Residue replacements in a minibinder against an oxidoreductase

The target is an NAD(P)H-dependent oxidoreductase from Ignavibacteria.

Target sequence: MNIVVVSGSPRPQRTSHQVALEVYNRLNNMENVSVTLLDVKEADFPNLDYVYKKNPSVSDEMKKFSETIAASDGIIIVSPEYNGSFSGALKNAIDYFYGEFSKKVIGVVSVSTGKMGGIRAVMDLQKLILALGAFPLPKYLTTPEVQNLFSNGLLVDDRYGKQMEVFINEFLWLTEAVKNQKEKSLYNIAV

Starting minibinder sequence: MKMYYRIIAPVLMAGGRLKVTLYIVLEAPKKKIEKYAKELEKKYGKVKVELEDMEPNKVWVEISAPIEDKKEGLAEMRKLLEKIEKEIS

All structures here are computed, and each effect comes from comparing predicted interfaces, not from measurement.

How does the P10D/L12A variant stack up against the starting binder on predicted binding? Far behind it. In the binder's first strand, P10 and L12 both make backbone hydrogen bonds with target L37. P10 also rests on target T36, and L12 on target L38, F65 and T68. The variant has no reliable bound arrangement. Shrinking a leucine in a largely nonpolar patch and adding a charge nearby could each be costly, but their effects cannot be separated. The starting binder remains the parent sequence, the best design so far.

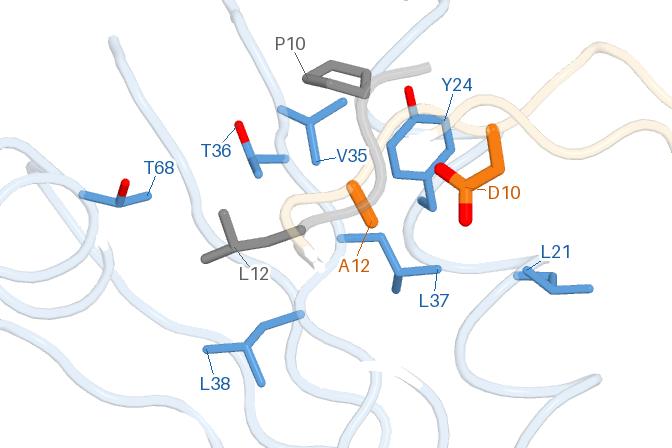
P10D/L12A is laid onto the parent's pose near target T36, L37, L38 and T68, with old side chains gray, new ones orange and target residues blue. Here and below, any dashes link polar atoms that lie close in one sampled model; the discussion ignores those that don't recur across predictions.

What would you expect Y23N to do to the strength of binding, if anything? Probably weaken it, so it is set aside. Y23, in the binder's second strand, hydrogen bonds to target H17 and lies against both H17 and L21. With asparagine, the binder's placement becomes uncertain. Asparagine can also form hydrogen bonds, but it likely lacks the reach and broad ring surface that suit this spot.

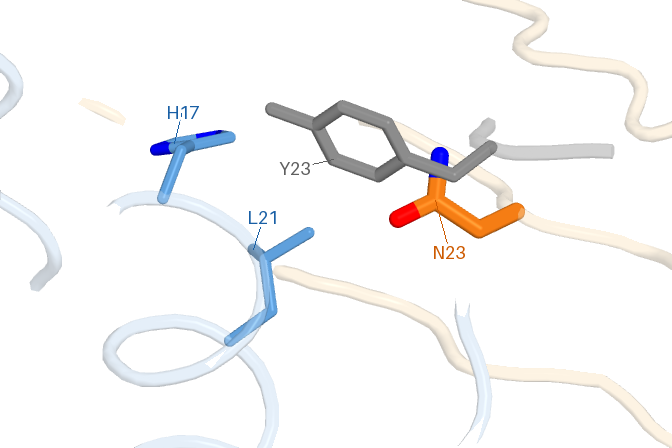
Y23N is shown with target H17 and L21.

Is the predicted effect of G15K on affinity enhancing, neutral or detrimental? Neutral. G15, in a binder loop, only grazes target E61, K64 and F65, whereas lysine settles against E61 without forming a salt bridge. Elsewhere, binder L12 gains contact with target T36, while binder Y4 loses target N152 and binder E50 loses its salt bridge to target K41. These changes may cancel, and glycine stays.

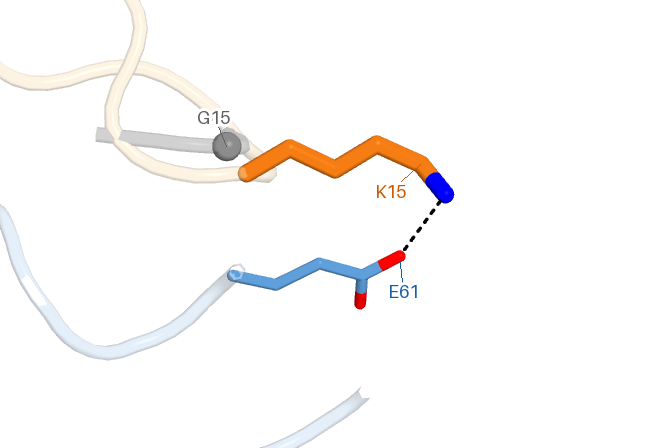
G15K is shown beside target E61.

How would you characterise the impact of I24M on the bound state? Its predicted stability is essentially unaltered. Neither isoleucine nor methionine at this second-strand position keeps a contact with the target. Side chains alternate between the faces of a strand, so this one probably points away from the face that binder Y23 uses. The replacement is not kept.

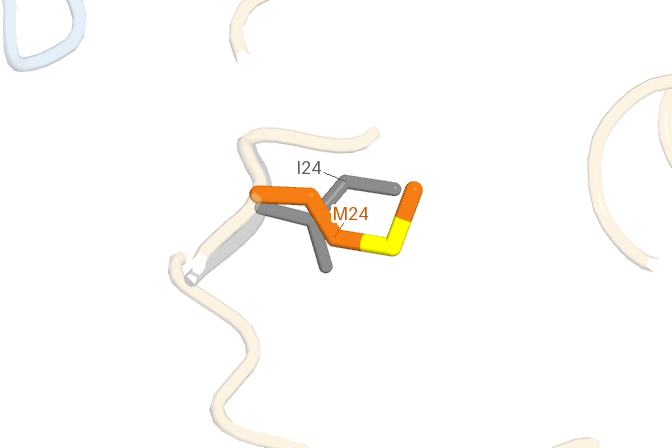
I24M is shown with no target residue close enough to draw.

What is the net effect on binding when the parent sequence is altered to give the E50Q variant? No net effect is predicted. E50, in the binder's third strand, forms a salt bridge with target K41 but also sits near the like charge of target E42. Glutamine only brushes both, and binder E52 gains a hydrogen bond to the backbone of target Q13. Removing an attraction and a repulsion together plausibly evens out. E50 remains.

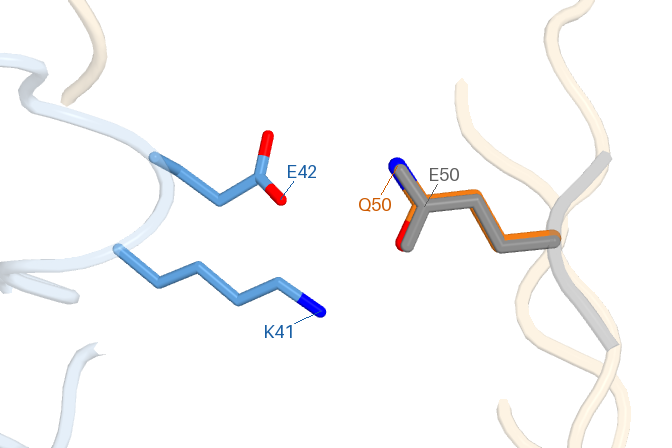
E50Q is shown with target K41 and E42.

Does Y4Q strengthen or weaken the complex with the target? It strengthens the modelled complex. Y4, in the binder's first strand, lies against target N152 and L154. Glutamine gives up L154 but keeps N152 and adds a hydrogen bond to it. Binder E52 also gains a hydrogen bond to the backbone of target Q13, while binder R6 loses one to the backbone of target L21, along with its packing against target E22. The new polar contacts may account for the gain in this setting. Y4Q joins the parent sequence.

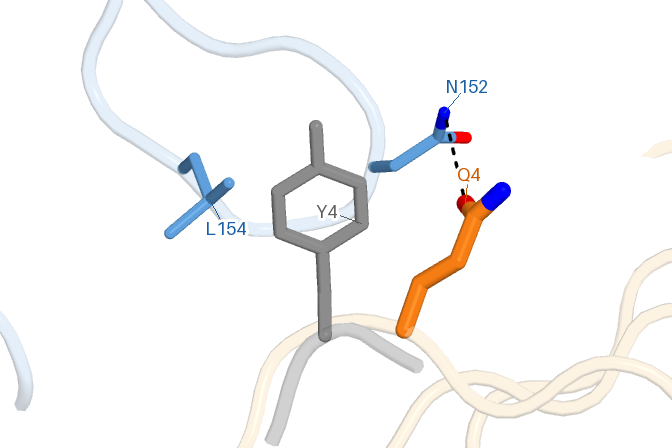
Y4Q is shown with target N152 and L154.

How does the I8H variant compare with the new parent sequence on predicted binding? It falls far behind and is dropped. I8, in the binder's first strand, only skims target Y24 in the parent, which hardly explains why histidine leaves no dependable bound arrangement. In the starting model, however, I8 nestles among target L21, Y24 and L37, so a polar ring may be a poor match for that hydrophobic surface.

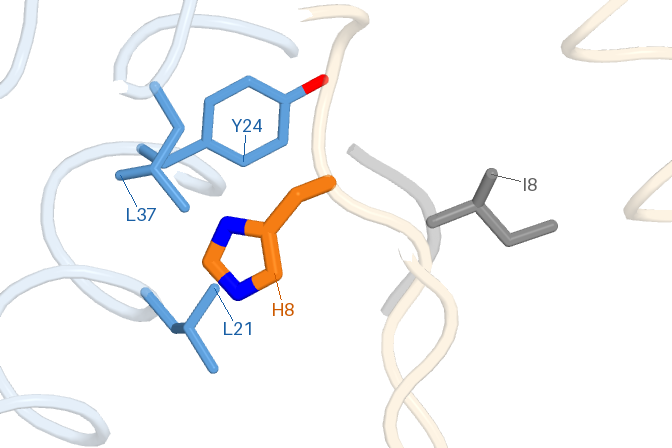
I8H is laid onto the parent's pose near target L21, Y24 and L37.

What, if anything, would you expect Y23W/E52K to do to binding strength? Probably weaken it, and the parent sequence stands. Binder Y23 contacts target H17 and L21, while E52, in the binder's third strand, rests on target P12 and hydrogen bonds to the backbone of target Q13. The variant cannot be placed with confidence. Tryptophan is bulkier and lacks tyrosine's hydroxyl, and lysine reverses a charge, so either or both could be responsible.

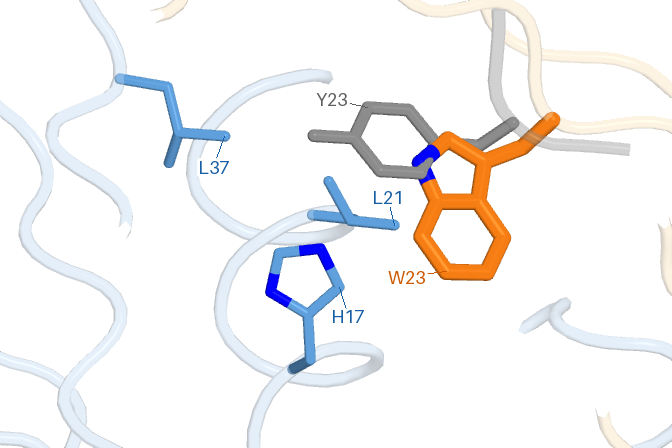
Y23W is shown with target H17, L21 and L37.

Would you class L12Y/W60S as enhancing, neutral or detrimental to predicted affinity? Severely detrimental. Binder L12 fits against target L38, F65 and T68, and W60, in the binder's fourth strand, covers target Q18, L21 and G153. No trustworthy complex emerges for the variant. Tyrosine may crowd the first site while serine leaves the second bare, though neither replacement is tested alone. Neither is kept.

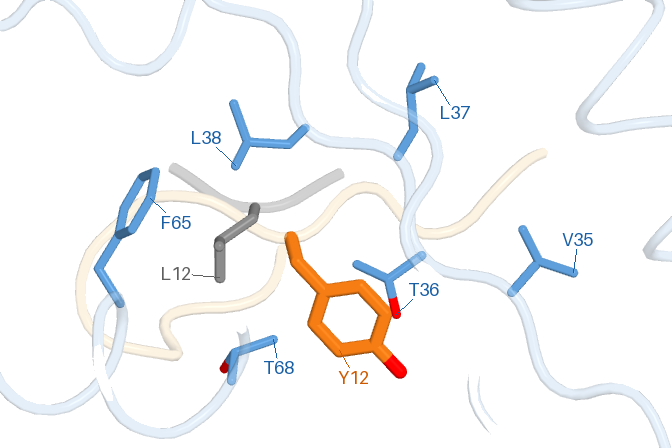
L12Y is laid onto the parent's pose near target L37, L38, F65 and T68.

How would you describe the impact of E52I on the bound state? It is predicted to be destabilised, so glutamate stays. Isoleucine loses the contact with target P12 and the hydrogen bond to the backbone of target Q13, a residue it now scarcely reaches. Binder W60 also slips off target L21, although binder L12 gains target T36. The cost may come from these losses together.

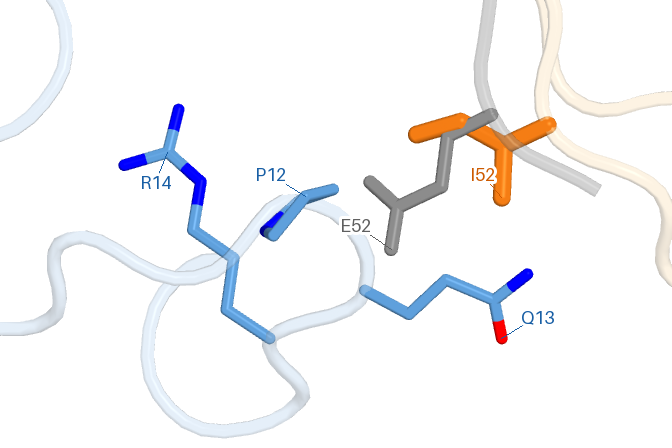
E52I is shown with target P12, Q13 and R14.

What is the net effect on binding of making the E52R variant instead? A predicted net loss. Arginine trades glutamate's contacts for a hydrogen bond to the backbone of target P12. Binder L12 gains target T36, but binder Y23 no longer presses on target H17, and binder E50 loses both its salt bridge to target K41 and its closeness to target E42. A positive charge may be unwelcome near target R14, or the wider shifts may matter more. The parent sequence is unchanged.

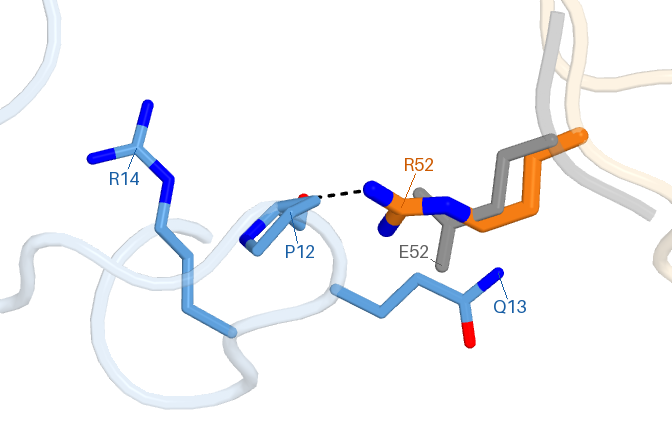
E52R is shown near target P12, Q13 and R14, with the old binder laid onto the new pose.

Does L18M/E52L strengthen or weaken the complex? It is predicted to do neither and is not adopted. L18, in the binder's second strand, has no lasting target contact, and methionine just reaches target K64. Leucine at binder position 52 loses glutamate's contacts. Binder L12 exchanges target L38 for T36 and binder W60 gains target N152, while the packing of binder Y23 on target H17 and the salt bridge from binder E50 to target K41 disappear. The contacts do not explain why this fares better than E52I. L18M may compensate, but glutamate's hydrogen bond does not seem indispensable.

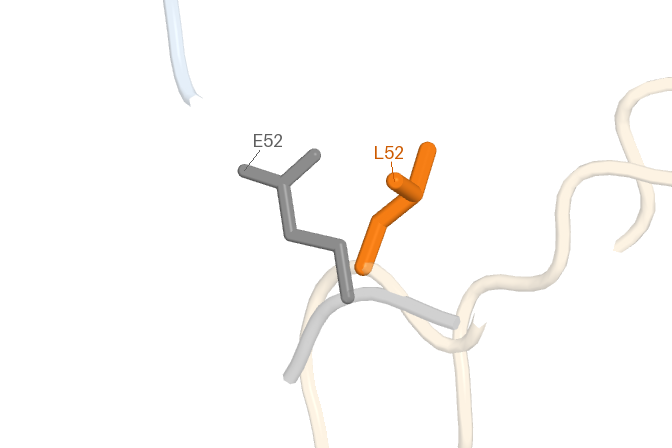
E52L is shown with the old binder laid onto the new pose and no target residue close enough to draw.

How does the Y5F variant stack up against the parent sequence on predicted binding? Far ahead of it. Y5, in the binder's first strand, makes no consistent target contact, whereas phenylalanine sits against target G153 and L154. Binder K58 also gains packing against target N152, and binder K70 a hydrogen bond to target T36. The only chemical change is the removal of a hydroxyl, which is costly to bury without a partner, so the bare ring probably settles more easily on this target loop. The parent sequence now carries Y4Q/Y5F.

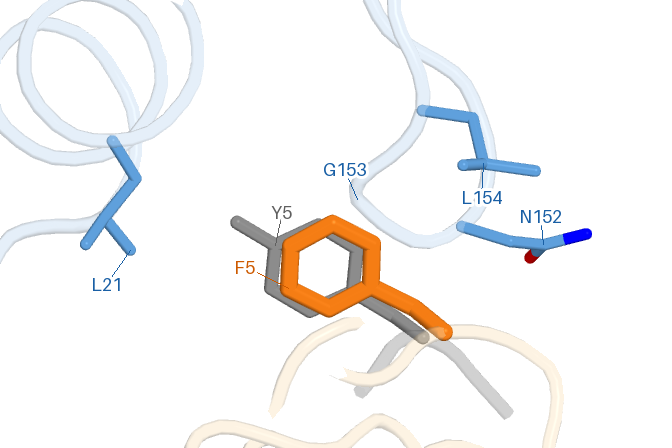
Y5F is shown with target L21, N152, G153 and L154.

What would you expect V25S/M54E to do to the strength of binding? Probably weaken it greatly. Binder V25 and M54, in the second and third strands, both lean on target N152, and the variant has no well-defined position on the target. A small polar residue and a charged one may remove the nonpolar support for this target loop, and serine also favors strands less than valine does. Their separate shares are unknown, and both are discarded.

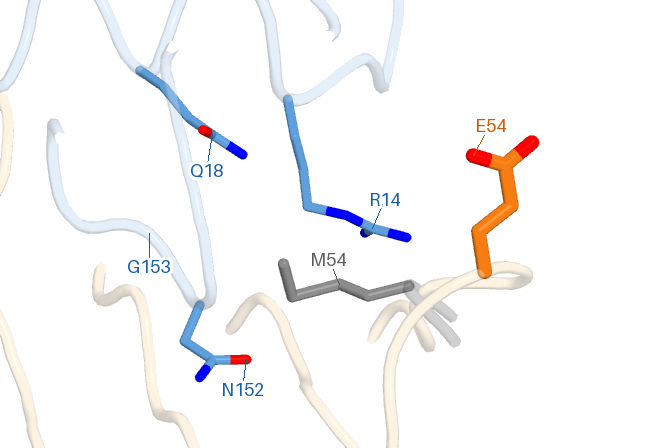
M54E is laid onto the parent's pose near target R14, Q18, N152 and G153.

Is A14P enhancing, neutral or detrimental to computed affinity? Detrimental, so alanine stays. A14, in a binder loop, makes a backbone hydrogen bond with target E42. Proline loses it and makes only glancing contact with target A43, E61 and F65, while binder M54 parts from target N152. Proline has no backbone NH to donate and restricts the loop's shape, either of which could break that bond.

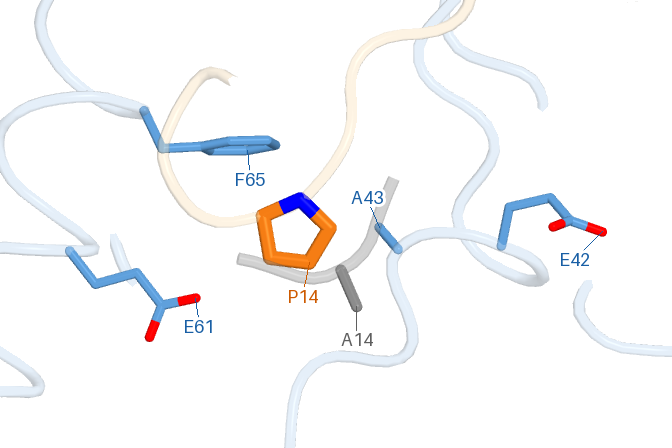
A14P is shown with target E42, A43, E61 and F65.

How would you characterise the impact of P10M/K58W on the bound state? It is predicted to be strongly destabilised, and neither replacement is retained. Binder P10 rests on target Y24 and pairs with the backbone of target L37. K58, in the binder's fourth strand, lies against target N152 and hydrogen bonds to it. The variant's contacts cannot be read reliably. Both variants that replace P10 fare very poorly, hinting that proline's shape matters, but each carries a second replacement that could be the cause.

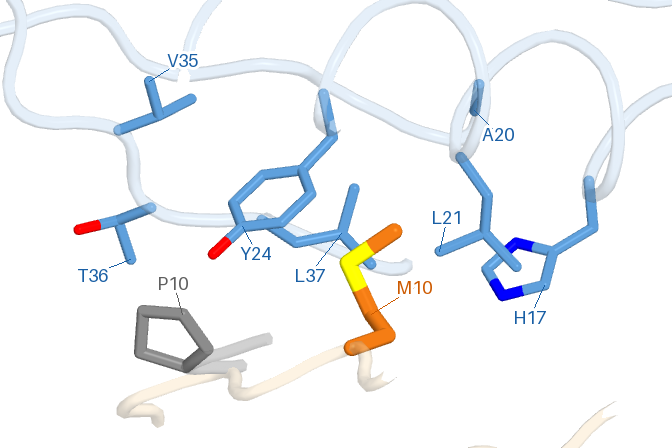
P10M is laid onto the parent's pose near target L21, Y24, T36 and L37.

What is the net effect on binding when the parent sequence becomes the Q4Y/K31E variant? A predicted net gain, and both replacements are carried forward. By now binder Q4 touches target N152 without its earlier hydrogen bond, and tyrosine keeps that contact. Position 31, in the binder's first helix, has no persistent target contact with either residue, and binder M54 loses target N152. These contacts do not explain the gain, and neither replacement can be credited alone. Glutamine's earlier advantage may have lapsed once F5 was beside it.

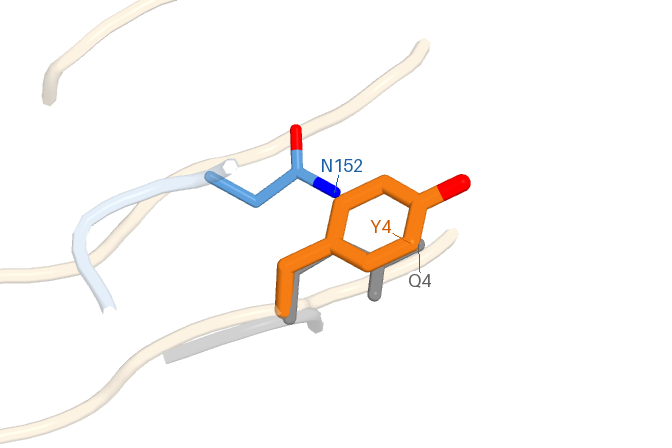
Q4Y is shown beside target N152.

This variant is the best overall and is predicted to bind far better than the start, with a confidently modelled interface. Because position 4 returns to tyrosine, it differs from the start only by Y5F/K31E.

Final sequence: MKMYFRIIAPVLMAGGRLKVTLYIVLEAPKEKIEKYAKELEKKYGKVKVELEDMEPNKVWVEISAPIEDKKEGLAEMRKLLEKIEKEIS

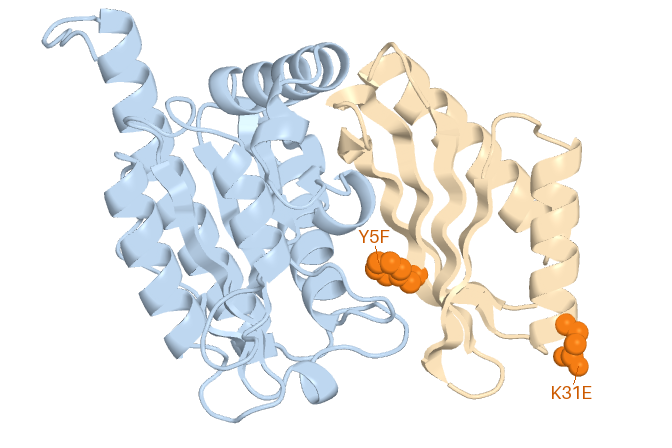
The whole final complex is shown with the target pale blue, the binder pale orange and the side chains changed by Y5F/K31E as orange spheres.

The predictions favor a binder whose first strand pairs with the backbone of target L37 through P10 and L12, followed by a loop in which A14 bonds to the backbone of target E42. They favor nonpolar side chains along that strand: phenylalanine at 5 against target G153 and L154, isoleucines at 7 and 8 near target Y24, and leucine at 12 against target L38, F65 and T68. Aromatic binder residues Y23 and W60 cover target L21, while binder V25, K58 and either tyrosine or glutamine at 4 surround target N152. Near target Q13, nothing tried at binder position 52 improves on glutamate.

The predictions disfavor a ring hydroxyl at binder position 5, histidine at 8, proline at 14, asparagine at 23, and isoleucine or arginine at 52. They also favor leaving binder P10, L12, V25, M54, K58 and W60 in place, although that evidence comes only from paired replacements.